Designing an antibody against ferrous iron transport protein A

Our target is ferrous iron transport protein A, a small bacterial protein involved in iron uptake. Its sequence is: MALHRFRRRSRAGSDRKCPPDKPNLTQAQIDRPVLITGIDSTDQEMIDFLFTLGCFAGETITLISILADNYIIHVKGARYSIDTDLAKAILI

The site combines a helix, several strands and loops, and an arginine-rich stretch near the N-terminus. We start from this antibody Fv: VH: EVQLVQSGAEVKKPGSSVKVSCKASGYTYPNTYFHWVRQAPGQGLEWIGEIILQGGFTNYNQKFKDRATLTVDKSTSTAYMELSSLRSEDTAVYYCARTDYYYDEYTKNEIWGQGTLVTVSS VL: DIQMTQSPSSVSASVGDRVTITCKASQGIYEFLAWYQQKPGKSPKLLIYAGSYLQSGVPSRFSDSGSGTDFTLTISSLQPEDFATYFCQQHLDDPRTFGGGTKVEIK

The two are predicted to dock like this:
């Protein structure tokens, strides 16, 4: 299976290390927009809910703040509060 | 390899509607969505909106929200854009584009259809 | 809406020249800018997105730079096949918006 994909340019003089588990929204820098790369969940209700907010691959999302276990996000022109499980499902 | 084939050119009268189809061939990836862009003759590009294949969720440019309807048929891998209440200013080439995002490598693949000329005249 | 302003509107250059196209956003968009190429009679083709990703099959002579509001696309050594119109597009917020385009003509 050959996939024709747009690949990330390698940085000169840098070796790629084996990355940890795929990064997710809980690891995002506050106030720094990032691209959503996917949704990591087998729970169809969770996936559908995130899609209703506009959280799907290729869209920009911004972590605004963390209040207790609530992640305040900006996506598709609106702000939402999502819990840690939802935030972990949003890959960046 | 995925290819997008759009429906043929159309000539429409003001006040009518047009529905453009965009059929994808090839393998479908989980993070696939279609977006629609138009280009008036001799002018730049204008984003109409997008629809995600999985689930059919839509997001529209507010300019078109009241007149545009995006749909997909998963069984045929075909996206549709319908624009109603046509005006002469809607004369343009309408493009569909498909974006697949491969989160394993943080890459995306974007391909475009050949375009569909819609001419709106009296 | 975030407005994108491109300059110049056109440029004539010779094969081998370095060509630079600029794009200015009406507000900060971080690195969330894409560049497209469109040849006459053809659909647009994505070249670069998010300031660092080069579409598969795009020659390495294409590069971009900038963040915030001011961005450039550079063709380091213009080739005959680079005759086209180039568009920037911001993809930070909706509606996604394009610049007015820069037509590159080969002398």
């Amino acid at each position: 299976m050959a996939l024709h994909r747009f690949r990330r340019r390698s940085r000169a003089g840098s070796d790629r290390k084996c990355p940890p588990d795929k990064p997710n929204l809980t690891q995002a820098q506050i106030d720094r927009p990032v691209l959503i790369t996917g949704i990591d969940s087998t729970d169809q209700e969770m996936i559908d809910f995130l899609f209703t907010l506009g959280c799907f691959a290729g869209e920009t999302i911004t972590l605004i703040s963390i209040l207790a276990d609530n992640y305040i996000i900006h996506v598709k022109g609106a702000r939402y509060s999502i819990d840690t499980d939802l935030a972990k499902a949003i890959l960046i | 390899e995925v290819q997008l084939v759009q429906s043929g050119a159309e000539v429409k009268k003001p006040g009518s509607s047009v529905k453009v189809s965009c059929k994808a061939s090839g393998y479908t990836y989980p993070n696939t969505y279609f977006h629609w862009v138009r280009q008036a003759p001799g002018q730049g590009l204008e984003w109409i909106g997008e629809i995600i294949l999985q689930g059919g969720f839509t997001n529209y440019n507010q300019k078109f929200k009241d007149r545009a309807t995006l749909t997909v048929d998963k069984s045929t891998s075909t996206a549709y854009m319908e624009l109603s209440s046509l005006r002469s200013e809607d004369t343009a080439v309408y493009y569909c584009a498909r974006t697949d995002y491969y989160y394993d490598e943080y890459t995306k693949n974007e391909i475009w259809g050949q375009g569909t000329l819609v001419t709106v005249s009296s | 809406d975030i407005q994108m302003t491109q300059s110049p509107s056109s440029v004539s250059a010779s094969v081998g020249d370095r060509v630079t196209i600029t794009c200015k956003a009406s507000q900060g968009i971080y690195e969330f800018l894409a560049w497209y190429q469109q040849k006459p009679g053809k659909s647009p083709k994505l070249l670069i997105y998010a300031g660092s990703y080069l579409q598969s099959g795009v020659p390495s002579r294409f590069s971009d730079s900038g963040s915030g509001t001011d961005f450039t696309l550079t063709i380091s050594s213009l080739q005959p096949e680079d005759f086209a119109t180039y568009f920037c597009q911001q993809h930070l917020d909706d509606p996604r918006t394009f610049g007015g385009g820069t037509k590159v003509e080969i002398k």

Numbering runs sequentially along each chain. Every structure and every shift in binding here is computed, and none has been checked by measurement. Each mutant is built on the current lead, at first the starting antibody.

We begin with heavy-chain Y103T and light-chain L54Q/D93Q. The tyrosine rests on target T37 and G38, while the leucine grazes target F6 and R7, and the aspartate target H74. Predicted association is disfavored relative to the current lead. No reliable pose emerges, but threonine may be too short to replace the ring.

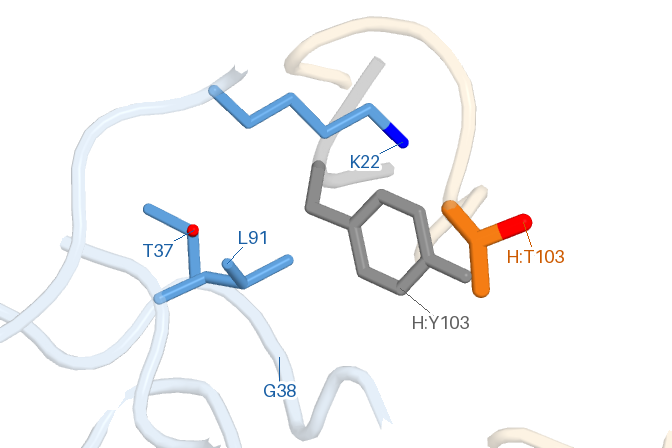
Heavy-chain Y103T near target T37 and G38, with the old side chain gray, the new one orange and the target blue. The close-ups each come from a single predicted structure, whose polar contacts are dashed; some don't hold up in repeat predictions, and the text doesn't count them.

Next comes heavy-chain P30D/E105Y/T107R. The proline has no lasting contact, the glutamate forms a salt bridge with target R7, and the threonine touches target F6. This set is predicted to underperform the current lead badly. The pose is uncertain, though removing an acid and adding a base plausibly suits this arginine-rich stretch poorly.

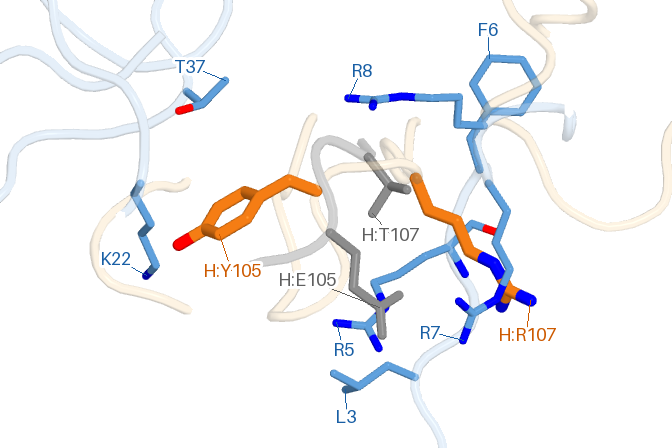
Heavy-chain E105Y/T107R, overlaid on the earlier pose beside target F6, R7 and R8.

Now take heavy-chain Y102N with light-chain Y53N/Q55L. Heavy-chain Y102 brushes target L3. Both light-chain residues touch target F6, and their tyrosine also hydrogen-bonds to target R8. If tested, this mutant is expected to come out level with the current lead. The pose shifts and none of the new residues keeps a contact. Heavy-chain Y103 gains a backbone hydrogen bond with target K22, which may compensate.

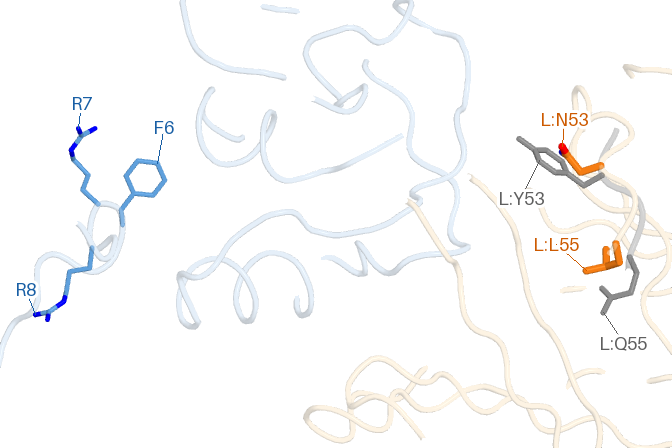
Light-chain Y53N/Q55L with target F6, R7 and R8.

Heavy-chain T107W with light-chain S56T replaces a threonine lying against target F6 and a serine skimming target R5 and F6. Predicted affinity is essentially unaltered. Neither replacement holds a contact, and light-chain Q55 also leaves target F6, suggesting that this packing contributes little.

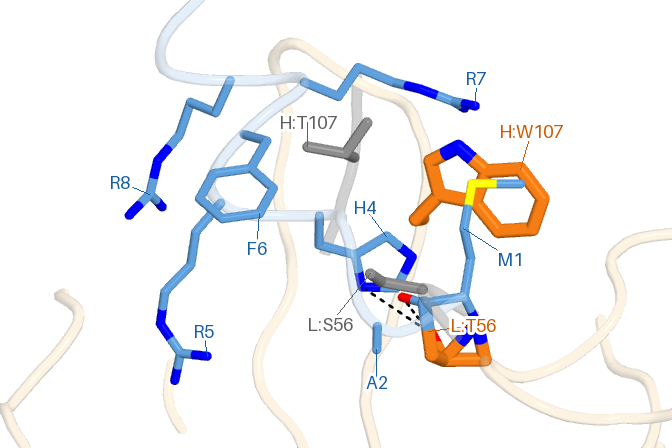
Heavy-chain T107W and light-chain S56T with target R5 and F6.

Consider heavy-chain T107V with light-chain E31S/F32A. Besides the threonine on target F6, this changes a glutamate paired with target R32 and a ring covering target P33, V34, L35 and T60. Together, the mutations give a severely compromised predicted affinity. There is no dependable pose, but since the threonine has proved replaceable, the lost ring and salt bridge are the likelier causes.

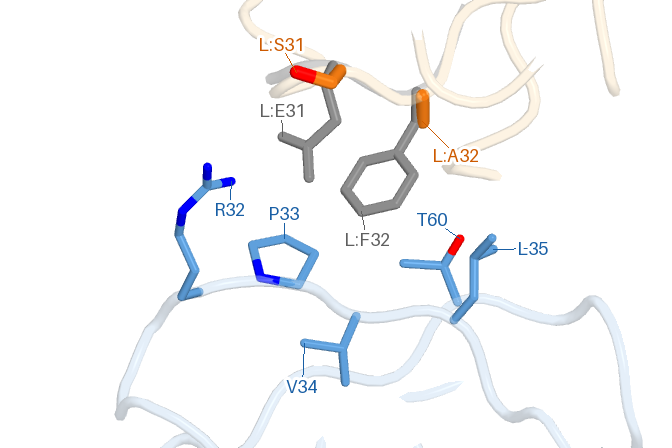
Light-chain E31S/F32A, overlaid on the earlier pose beside target R32, P33, L35 and T60.

We turn to heavy-chain I52V/K108L with light-chain Y53I. The isoleucine touches target F56, the lysine bonds backbone to backbone with target F6, and the tyrosine meets target F6 and R8. Modelled association is on par with the current lead. Valine still reaches target F56, while the other two positions disengage. Again the target's N-terminal stretch looks dispensable.

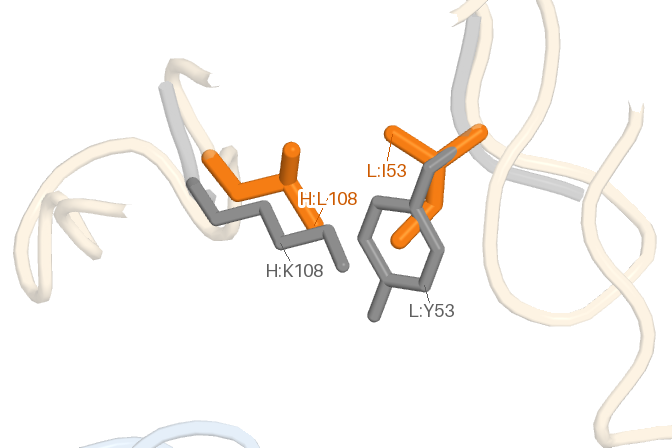
Light-chain Y53I and heavy-chain K108L, with no target residue near enough to draw.

Heavy-chain Y33N with light-chain E31W/L54W alters the tyrosine on target F56, the glutamate paired with target R32 and the leucine grazing target F6 and R7. The mutant is computed to fall far short of the current lead. Without a trustworthy pose we can only suspect the lost salt bridge, or polar asparagine facing a hydrophobic ring.

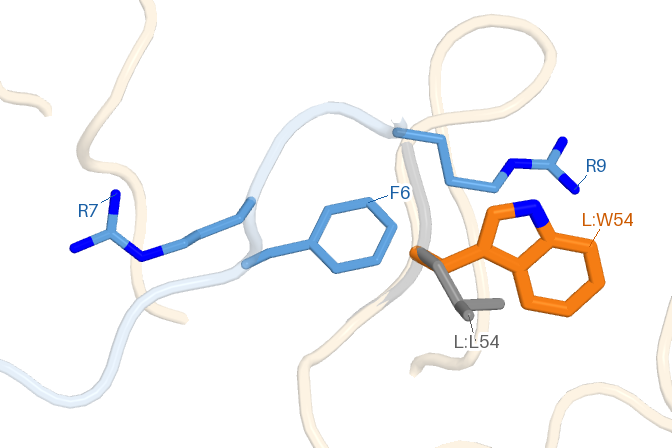
Light-chain L54W, overlaid on the earlier pose beside target F6, R7 and R9.

In heavy-chain F57Y/Y106D, the original phenylalanine lies on target F51 and T52, and the original tyrosine on target R8 and T37. We would expect this mutant to test behind the current lead. Its pose is unresolved, though both mutations add polarity where aromatic rings had been packing.

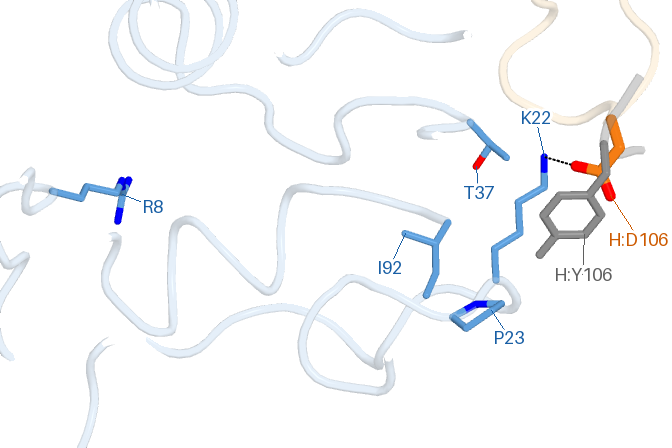
Heavy-chain Y106D with target R8, K22 and T37.

Heavy-chain K108L/N109S changes the lysine whose backbone bonds to target F6 and an asparagine just reaching target R5. Predicted affinity is heavily compromised, and no convincing pose appears. The same leucine was tolerated earlier, so suspicion falls on the serine or the combination, but the contacts do not explain the loss.

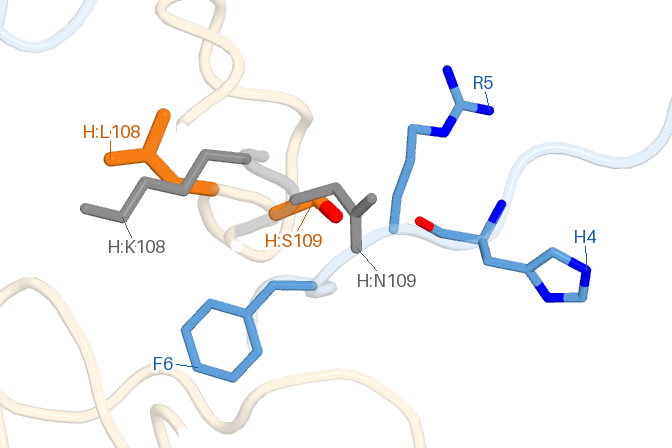
Heavy-chain K108L/N109S, overlaid on the earlier pose beside target H4, R5 and F6.

Next is heavy-chain Q54R/N59W/E105D. In CDR-H2, the glutamine touches target F51 and the asparagine target K76, while in CDR-H3 the glutamate pairs with target R7. These mutations give an improved predicted affinity, and this mutant becomes the current lead.

Arginine keeps the contact with target F51 and adds a hydrogen bond to target Q44 and a salt bridge to target D48. Tryptophan spreads over target G54, F56 and K76. The aspartate has no stable partner, and several contacts with target F6 disappear. The two larger side chains probably supply the gain by covering more of the helix and adjoining loop, though we cannot separate their effects.

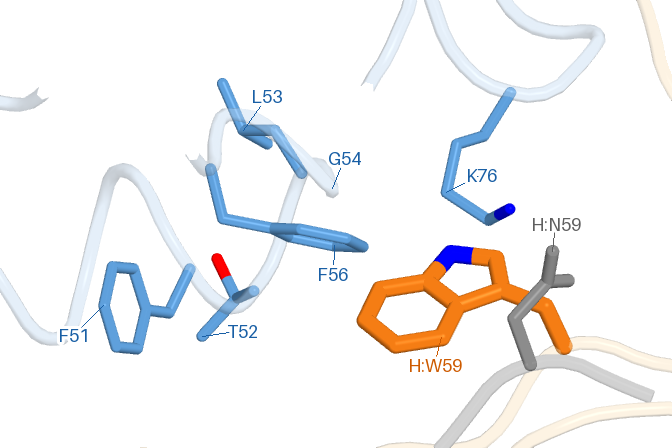
Heavy-chain N59W with target G54, F56 and K76.

On this background we try heavy-chain N31F/Y33I with light-chain L92Q. The old residues touch target F51, F56 and P33, respectively. Association is predicted to be less favorable than for the current lead. The pose moves but all three contacts survive, so they offer no clear explanation.

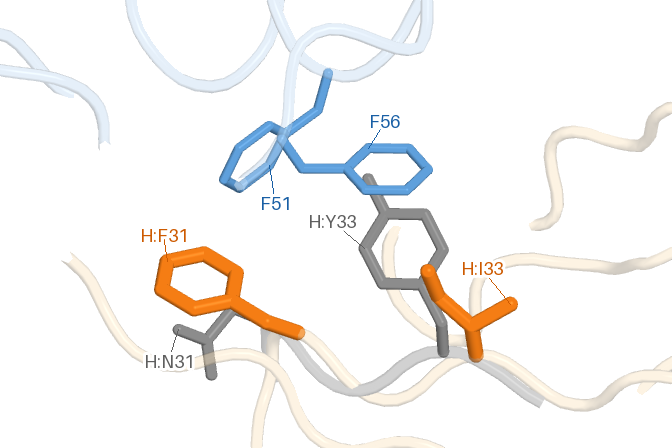
Heavy-chain N31F/Y33I with target F51 and F56.

Now heavy-chain N31F, facing target F51, joins light-chain D94E/R96N. The aspartate pairs with target K76, and the arginine with target E59. Computed affinity is sharply compromised. Phenylalanine adds a contact with target I39, and glutamate keeps the bridge to target K76. However, target E59 loses its positive partner and gains a negative neighbor, a likely electrostatic penalty.

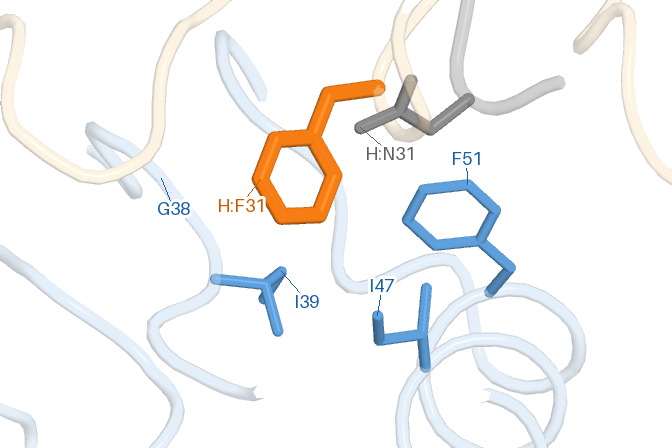
Heavy-chain N31F with target I39, I47 and F51.

Heavy-chain R54K/Y101F changes the arginine on target Q44, D48 and F51 and a tyrosine on target F56, A57 and G58. The pair is predicted to match the current lead, which stays in place. Lysine retains target Q44 and F51, and phenylalanine retains target A57 and G58. The salt bridge to target D48 is gone, so it may be optional.

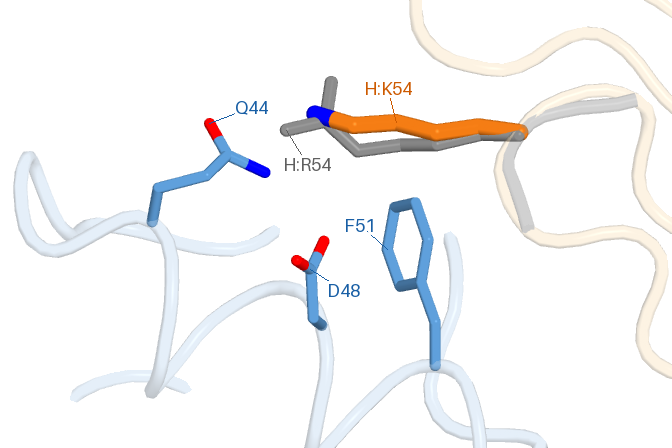
Heavy-chain R54K with target Q44, D48 and F51.

Heavy-chain P30D/Y33I replaces a proline with no regular partner and the tyrosine on target F56. If tested, this mutant is expected to come out ahead of the current lead, so we carry it forward. Aspartate only brushes target F51, and isoleucine stays on target F56. In the shifted pose, heavy-chain R54 gains contact with target I47 and a hydrogen bond to the backbone of target Q44, while heavy-chain Y103 reaches target P19. The benefit may therefore be an indirect reseating of the loops. Both mutations appeared in losing mutants, so context seems to matter.

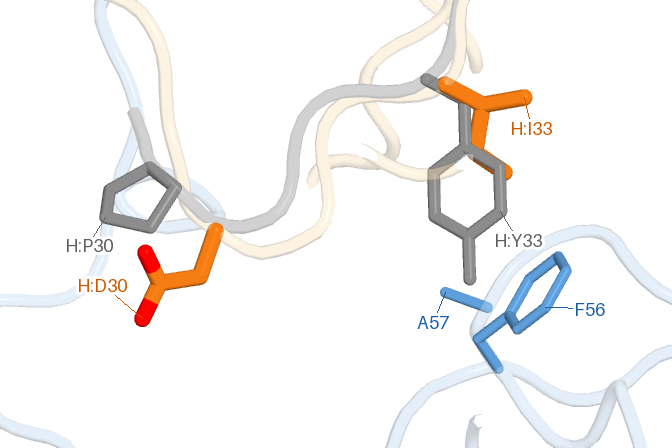
Heavy-chain P30D/Y33I with target F56 and A57.

Take heavy-chain F57Y with light-chain Y30L/L92F. The old phenylalanine covers target F51 and T52, the tyrosine target R32 and P33, and the leucine target P33. Predicted association is strongly disfavored relative to the current lead. Light-chain L30 loses target R32, yet the other packing persists and new contacts form, including a backbone hydrogen bond between light-chain F92 and target T60. The contacts hardly account for so large a drop.

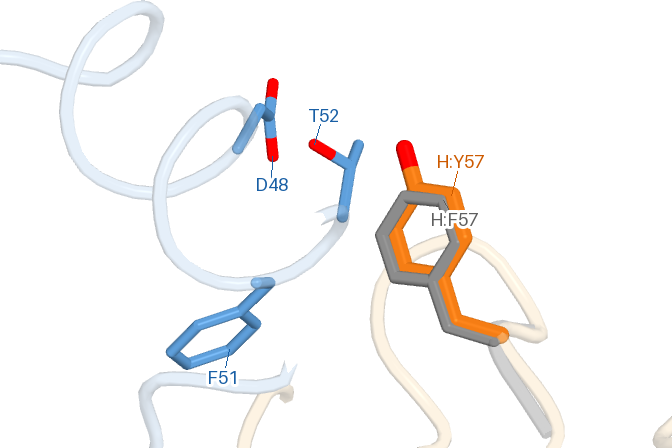
Heavy-chain F57Y with target D48, F51 and T52.

Then consider heavy-chain Y29S/E50I with light-chain L92T. The tyrosine has no consistent target contact, the glutamate bridges to target K76 while sitting near target E59, and the leucine touches target P33. This set is predicted to trail the current lead by a wide margin. Isoleucine finds target F56 but gives up the salt bridge, threonine merely grazes target T60, and serine stays unengaged. Lost charge pairing and packing may outweigh any relief of repulsion.

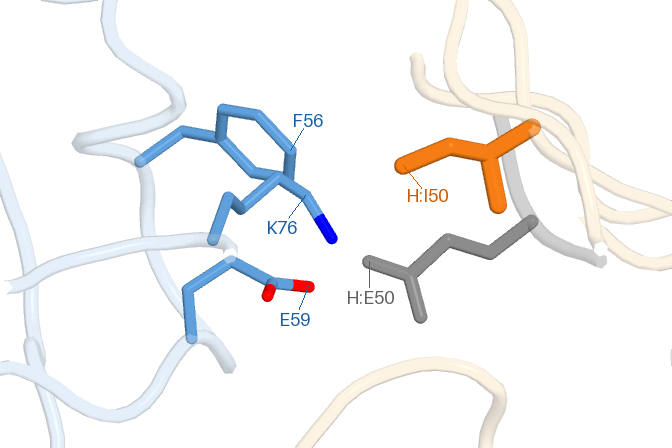
Heavy-chain E50I with target F56, E59 and K76.

The best design overall carries heavy-chain P30D/Y33I/Q54R/N59W/E105D. It is predicted to bind far better than the start, with moderate confidence in the modelled interface, where heavy-chain D105 now pairs with target R7. Its sequence is: VH: EVQLVQSGAEVKKPGSSVKVSCKASGYTYDNTIFHWVRQAPGQGLEWIGEIILRGGFTWYNQKFKDRATLTVDKSTSTAYMELSSLRSEDTAVYYCARTDYYYDDYTKNEIWGQGTLVTVSS VL: DIQMTQSPSSVSASVGDRVTITCKASQGIYEFLAWYQQKPGKSPKLLIYAGSYLQSGVPSRFSDSGSGTDFTLTISSLQPEDFATYFCQQHLDDPRTFGGGTKVEIK

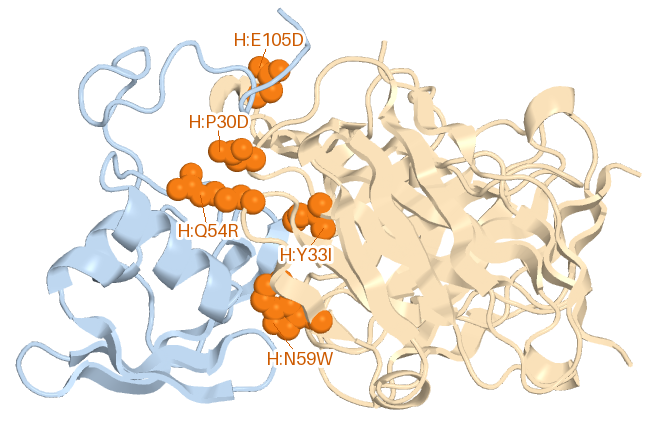
The final complex, with the target pale blue, the binder pale orange and the mutated side chains as orange spheres.

So what does this target want? The predictions favor hydrophobic cover over target F51 and F56, supplied by heavy-chain I33, I52, F57 and W59, with valine tolerated at heavy-chain 52. They favor a long, basic hydrogen-bond donor at heavy-chain 54 that reaches target Q44. They also favor keeping aromatic rings at heavy-chain 101, 103 and 106, and light-chain Y30, F32 and L92 around target P33.

Among the charges, they favor light-chain E31 opposite target R32, light-chain R96 opposite target E59, and heavy-chain E50 and light-chain D94 opposite target K76. Mutants that break those pairs or shrink those rings are predicted to bind worse, although each carries other mutations too. The predictions argue against such changes, and they leave the most freedom in the contacts with target F6.